Scientist: The binder covers a mostly helical surface on the Hpt domain-containing protein from Desulfobacca acetoxidans, where hydrophobic side chains lie among acidic and small polar ones, next to a short loop.

The target sequence is MDIEAMARELGLERDEFLEILALFLEAGWQDLTALETEFRRGAFEAAAAAAHSLKGAALNLGLQDIASQARQLEQAAKNASLEGVAGRLTSLGEQLRHLGRLAEIQQST

The starting minibinder, 65 residues long, is MSRRERERLERKLEKALERLVKIIKEYAKEKGVSIKDFLGEEYVYDSEFRVAKKLARILARKLEE

Predicted starting complex, target first:
């Protein structure tokens, strides 16, 4: 799904969507960093909170794949489980980088 | 803006505001924080709150046009 399709889903102009996407990416990288740290330290309540926040932010923008990964991380944290966590954190990082590249391309056109 | 487009934006704004109200109520209940203090500080739900707040501001501006 491209930036213009995402903007249309929200009823936004392209530049308006890019503005909120920039905020989402900033907040999302902070949440990802927190998730990596909290899972490594076994701080599962904090990890669940960060995952929950990322899930809600992603849902507001209709970013279903990111929301799904965040939901699974929230569940893993609630279960005090590291199963699948490293792979999901890697996948989230790739998805955030991909969105960042899309946003940079759209701004340069 | 068409009537259908306006109604769609109004529904999205209403949902964004409902999310913000829910977050504020949950936080106030859990922490005893006033709304003024909440708006001046980062909270546990900051990514969801930050995005919802930005979305609501954008939608409100579009509806004023």
């Amino acid at each position: 799904m491209d930036i213009e399709a995402m903007a249309r889903e929200l009823g936004l102009e392209r530049d308006e969507f890019l503005e909120i996407l920039a905020l989402f990416l900033e907040a999302g990288w902070q949440d990802l960093t927190a998730l990596e740290t909290e899972f490594r330290r076994g701080a599962f309540e904090a990890a669940a909170a960060a995952a929950h926040s990322l899930k809600g932010a992603a849902l507001n923008l209709g970013l279903q794949d990111i929301a799904s990964q965040a939901r699974q991380l929230e569940q893993a944290a609630k279960n005090a489980s590291l199963e699948g966590v490293a792979g999901r954190l890697t996948s989230l990082g790739e998805q955030l980088r991909h969105l960042g590249r899309l946003a940079e391309i759209q701004q340069s056109t | 803006m068409s009537r259908r487009e306006r109604e769609r934006l109004e529904r999205k704004l209403e949902k964004a505001l409902e999310r913000l109200v829910k977050i504020i109520k949950e936080y106030a209940k859990e922490k005893g924080v006033s709304i003024k203090d909440f708006l001046g500080e980062e909270y546990v739900y900051d990514s969801e709150f930050r995005v919802a707040k930005k979305l609501a501001r954008i939608l409100a501006r579009k509806l004023e046009e």

Colleague: Every structure and binding effect here comes from computation rather than measurement.

Scientist: Could R8F give the binder a tighter hold on the target?

Colleague: Yes, a tighter hold is predicted. In helix 1, arginine hydrogen-bonds to the backbone of target E9, whereas phenylalanine rests against target G11. Glycine leaves the loop backbone exposed, which may suit a flat ring. This mutant becomes the parent sequence, on which further substitutions are made.

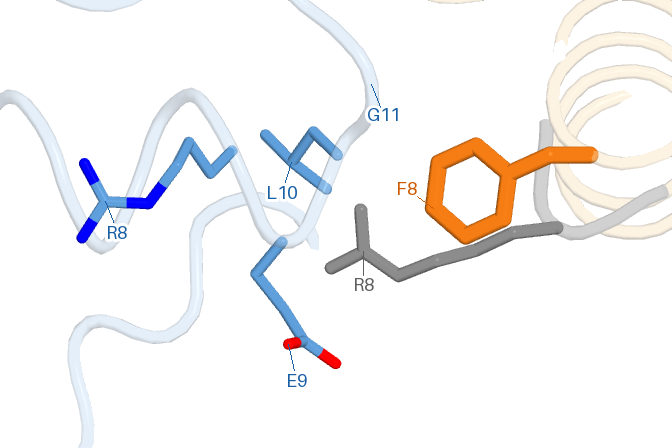
R8F beside target E9, L10 and G11, with the old side chain gray, the new one orange and target residues blue. Only one of the repeated predictions is pictured each time, with dashes for its possible hydrogen bonds; some don't hold up in repeat predictions, and the text doesn't count them.

Scientist: How would you characterise the effect of Y45G on binding?

Colleague: Neutral: predicted binding is essentially unaltered. Neither residue at this binder loop position makes steady contact with the target, which probably makes the ring dispensable. The parent sequence stays.

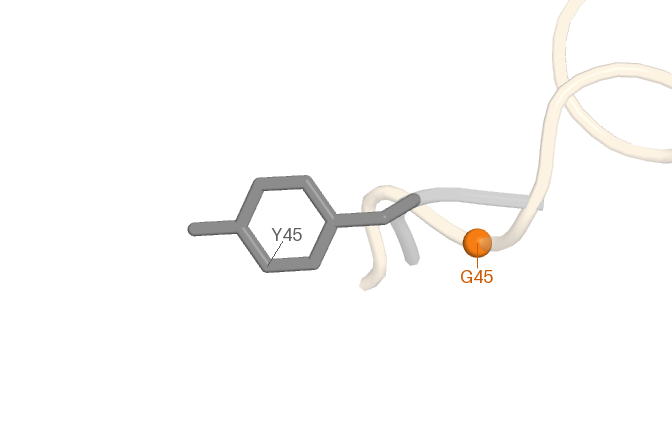
Y45G, with no target residue near enough to draw.

Scientist: Could R19E+E48K+K62Q cost the binder some of its grip?

Colleague: Yes, the predicted grip loosens greatly. In the parent sequence, binder R19 hydrogen-bonds to target N60, binder E48 meets target S53 and G56, and binder K62 forms a salt bridge with target E16. The mutant cannot be placed reliably. Altered charges may be responsible, but no single substitution can be blamed.

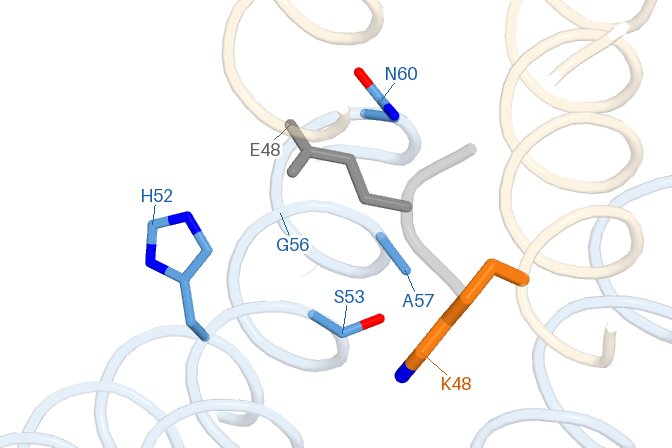
E48K laid onto the earlier design's pose, near target H52, S53, G56 and N60.

Scientist: Would R19K+D46E+S47G bind better or worse than the parent sequence?

Colleague: Far worse, by prediction, with no dependable bound arrangement. In the parent sequence, binder S47 in helix 3 hydrogen-bonds to target D31, and binder D46 in the preceding loop to target S53. Glycine removes the serine hydroxyl and may loosen the helix, although the accompanying substitutions could matter too.

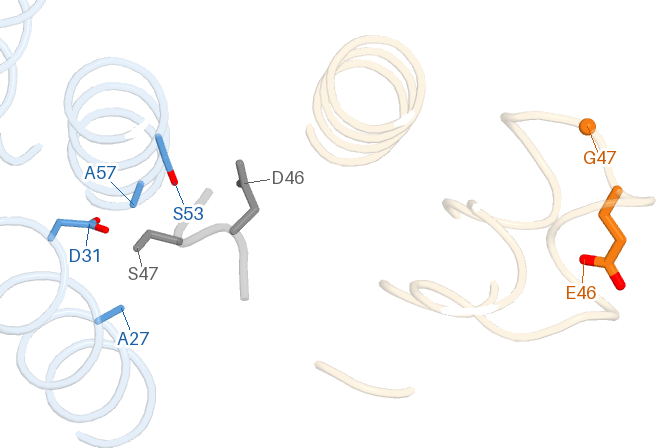
S47G and D46E laid onto the earlier design's pose, near target A27, D31, S53 and A57.

Scientist: Could L9K+D46M tighten the hold?

Colleague: No, a much looser hold is expected, and the mutant's placement is uncertain. Lysine puts a charge where leucine lies against target G11, and methionine lacks the carboxylate that bonds to target S53. Either might be costly.

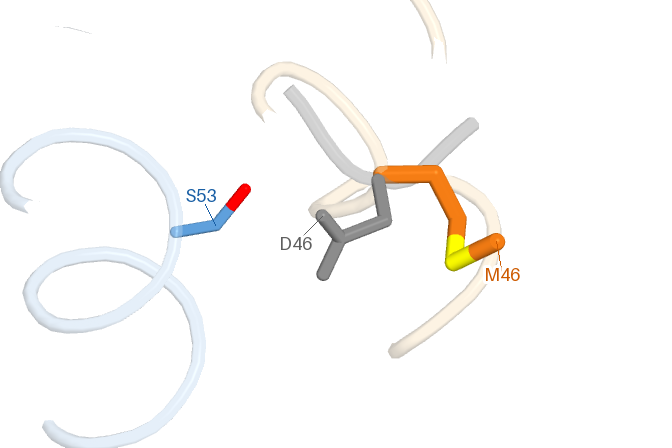
D46M beside target S53.

Scientist: What is the effect of E48Q+L59Y?

Colleague: Favourable: modelled binding improves, and both helix 3 substitutions join the parent sequence. Tyrosine keeps leucine's contact with target L12 while also touching target L10 and hydrogen-bonding to its backbone. Glutamine preserves the backbone bond to target S53 and removes a negative charge, perhaps helpful against an acidic target. Their contributions cannot be separated.

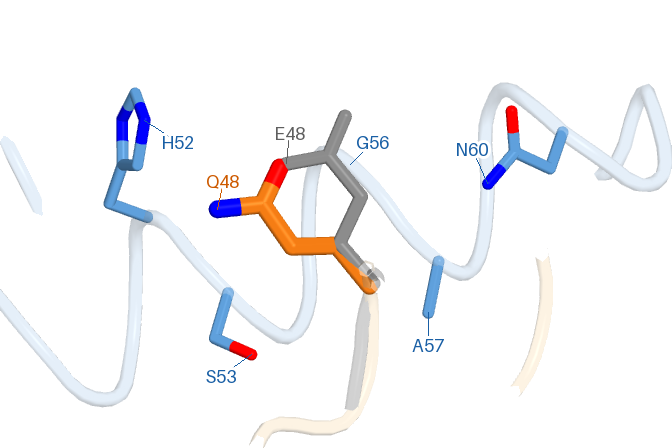
E48Q near target H52, S53, G56 and N60.

Scientist: Could R19Q+V44K+K53L weaken the grip?

Colleague: No, the computed grip tightens greatly, and all three are carried forward. Glutamine retains arginine's hydrogen bond to target N60, while binder positions 44 and 53 make no steady target contact before or after. Elsewhere, binder Q48 gains a backbone-to-backbone bond with target S53, and binder R50 a hydrogen bond to target Q30. Helix 3 may sit better, but the contacts do not reveal which substitution is responsible.

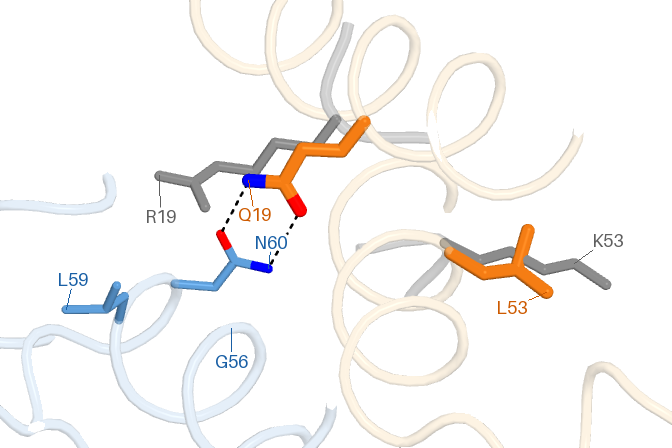
R19Q and K53L, with target G56, L59 and N60.

Scientist: Would R50D bind better or worse than this parent sequence?

Colleague: Far worse in the prediction. From helix 3, arginine forms a salt bridge with target E26 and a hydrogen bond to target Q30, and lies against target L23. Aspartate keeps only the last of these. It is probably too short to reach the polar partners, and its negative charge may repel the glutamate.

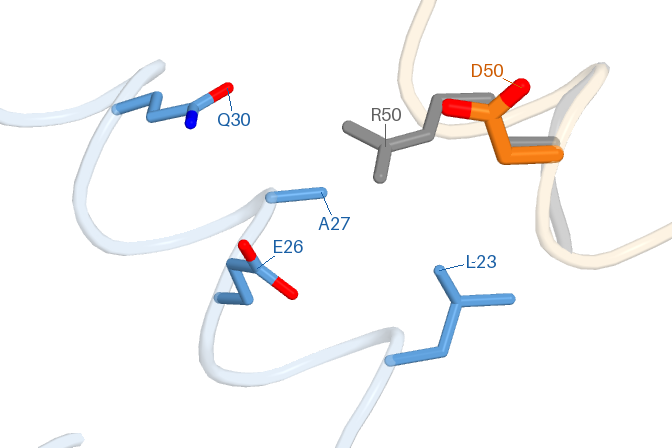
R50D near target L23, E26, A27 and Q30.

Scientist: Could D46E+I58L give a tighter hold?

Colleague: No, the predicted hold is much looser. Leucine in helix 3 keeps contact with target E16 and adds target L12, but glutamate only grazes target S53, where aspartate makes a hydrogen bond. Binder Q48 also loses its backbone-to-backbone bond there. The same charge on a longer side chain may fit poorly, though leucine could share the blame.

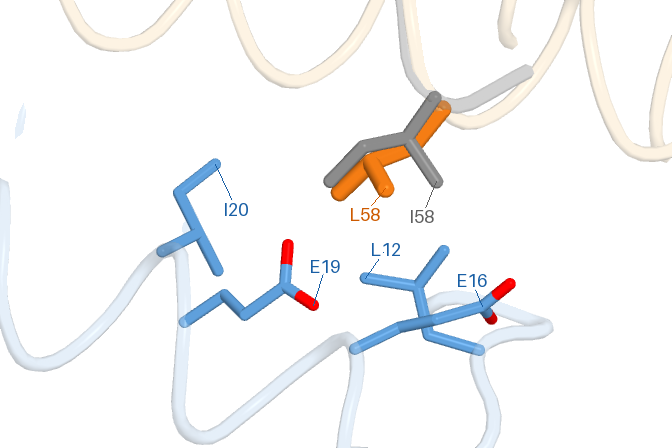
I58L near target L12, E16, E19 and I20.

Scientist: Characterise the effect of V51T.

Colleague: Unfavourable: computed binding suffers. Valine in helix 3 nestles among target I20, F24, A57 and L61. Threonine is similar in size, keeps most of that packing and adds a hydrogen bond to target N60. That bond apparently fails to repay the cost of putting a hydroxyl in hydrophobic surroundings.

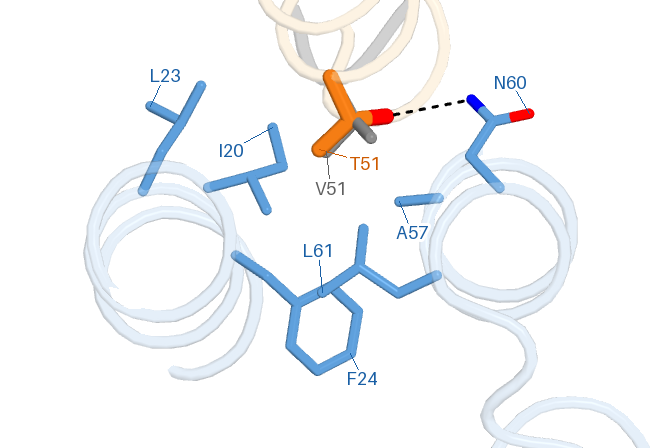
V51T among target I20, F24, A57, N60 and L61.

Scientist: Could F8I+D46L+K54G cost some grip?

Colleague: Yes, the modelled grip loosens. Isoleucine loses the ring's contacts with target L10 and G11, and leucine cannot replace the hydrogen bond to target S53. In helix 3, glycine gives up lysine's salt bridge with target E19 and most of its packing against target I20 and L23. Any of these losses could contribute.

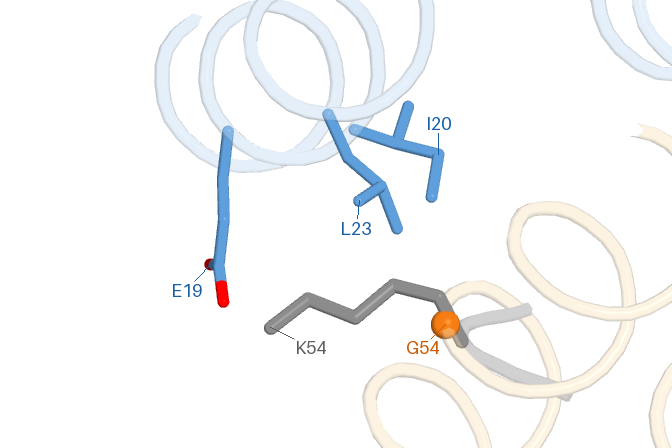
K54G beside target E19, I20 and L23.

Scientist: Would R4E+L9A+E64A bind better or worse?

Colleague: Neither; predicted binding is about the same, so the parent sequence stays. Binder positions 4 and 64 have no steady target contact in either form, and binder L9 by now only brushes target G11. There seems to be little to lose.

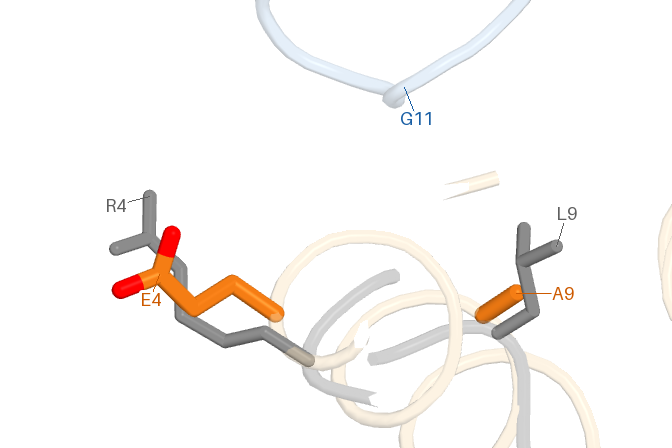
L9A and R4E, with target G11.

Scientist: Could D46T+Q48Y strengthen the hold?

Colleague: No, a far looser hold is computed. Threonine loses aspartate's hydrogen bond to target S53. Tyrosine still lies against target S53 and G56, but the backbone-to-backbone bond disappears, as does the bond from binder R50 to target Q30. The start of helix 3 may be shifting unfavourably, despite new bonds from binder S47 to target S53.

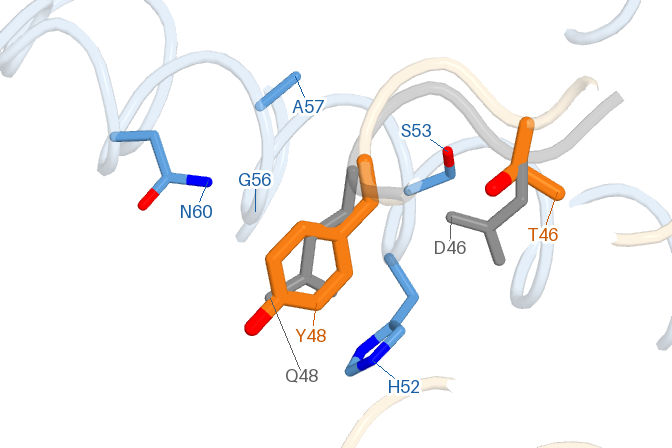
Q48Y and D46T near target H52, S53, G56 and N60.

Scientist: How does F8Q+L9V+D46L affect binding?

Colleague: Unfavourably: binding is expected to suffer. Glutamine loses phenylalanine's packing against target L10 and G11, and leucine forfeits aspartate's bond to target S53. Valine skims target G11 much as its predecessor does, so the other two substitutions seem the likelier causes.

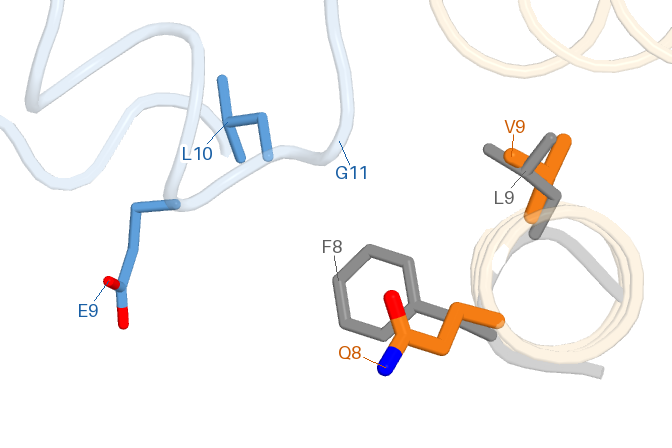
F8Q and L9V beside target E9, L10 and G11.

Scientist: Could S47R+K62E loosen the grip?

Colleague: Yes, the predicted grip is far weaker, and no reliable arrangement emerges. Arginine may crowd the spot where serine bonds to target D31 and S53. Glutamate replaces the lysine paired with target E16, plausibly turning attraction into repulsion.

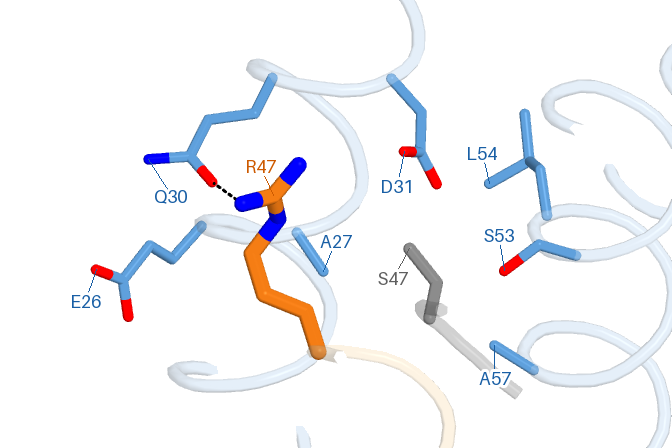
S47R near target A27, Q30, D31 and S53.

Scientist: Would D46S+S47Y+L55F bind better or worse than the parent sequence?

Colleague: Much worse, as modelled. In helix 3, phenylalanine extends leucine's contacts with target I20 and N60 to target L10, L12 and L61. However, tyrosine moves against target A27 and Q30, abandoning serine's bond to target D31, and binder positions 46 to 48 lose their bonds to target S53. The added packing apparently cannot make up for that network.

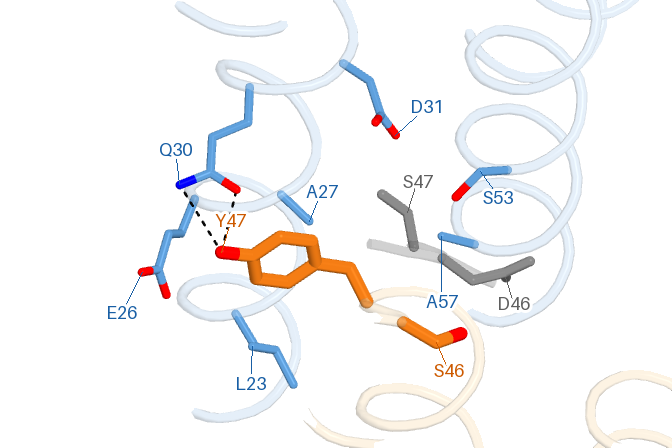
S47Y and D46S near target A27, Q30, D31 and S53.

Scientist: Could K54L give a tighter hold?

Colleague: No, the predicted hold stays similar, and the parent sequence keeps lysine. Leucine loses the salt bridge but still rests against target E19, I20 and L23. This suggests that hydrocarbon packing is enough here, even without a positive charge.

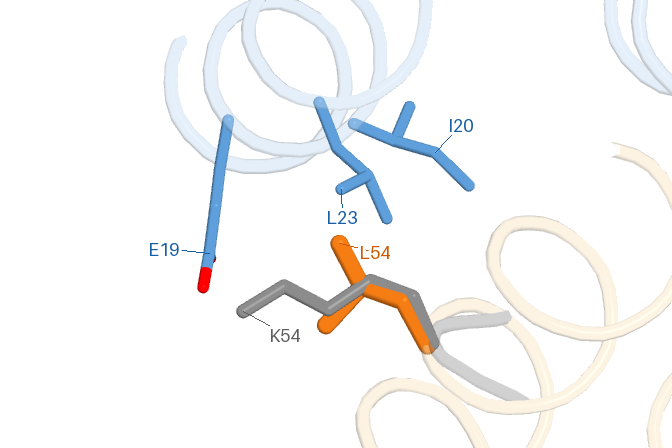
K54L beside target E19, I20 and L23.

Scientist: What is the effect of Q19L+Q48A+K54Y?

Colleague: Unfavourable: predicted binding declines. Leucine loses glutamine's hydrogen bond to target N60. Alanine keeps the backbone bonds to target S53 and adds one to target N60, while tyrosine trades the salt bridge with target E19 for a hydrogen bond. Losing the polar side chain at binder position 19 may matter, but these mixed changes do not settle the cause.

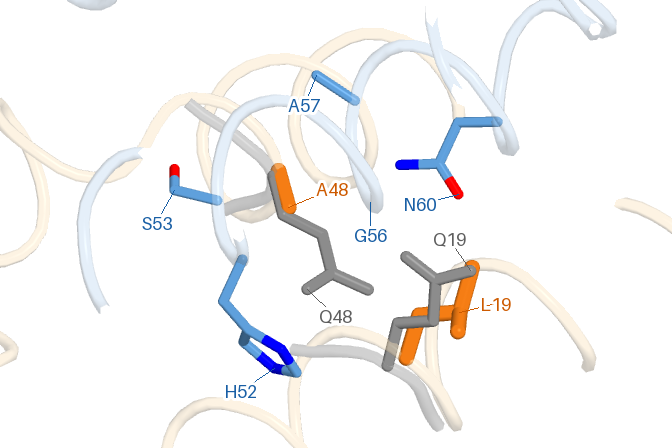
Q48A and Q19L near target H52, S53, G56 and N60.

Scientist: Which design is best overall?

Colleague: The one carrying R8F+R19Q+V44K+E48Q+K53L+L59Y. It is predicted to bind far better than the starting design, with a confidently modelled interface.

Its sequence is MSRREREFLERKLEKALEQLVKIIKEYAKEKGVSIKDFLGEEYKYDSQFRVALKLARIYARKLEE

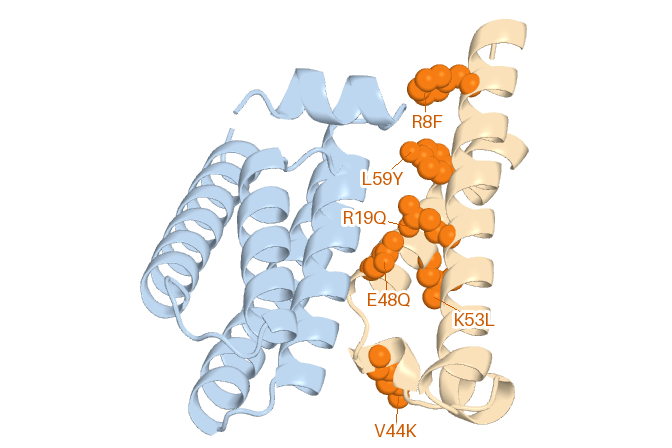
The whole final complex, with the target pale blue, the binder pale orange and side chains that differ from the start as orange spheres.

Scientist: What does this target want from a binder?

Colleague: The predictions favour a helix with a hydrophobic centre and polar anchors. Single substitutions give the clearest evidence: binder V51 suits the hydrophobic patch around target F24, binder R50 supplies a long, positive side chain for target E26 and Q30, and binder F8 lays a ring against the loop at target G11. Binder position 54 accepts either lysine or leucine against target I20 and L23.

Combined substitutions give more tentative guidance. The predictions favour short, polar D46 and S47 on the binder, with Q48 holding its backbone close to target S53. They also favour keeping binder Q19 beside target N60, binder Y59 beside target L10 and L12, and binder K62 opposite target E16. Binder K44 and L53 arrive with a large predicted gain, but their roles remain unexplained.

They argue against a hydroxyl at binder position 51, an acid at 50, and glycine or bulky side chains at 47. Every mutant replacing binder D46 also fares worse, although none changes it alone. Above all, extra packing elsewhere is not predicted to pay when it costs the hydrogen bonds around target S53.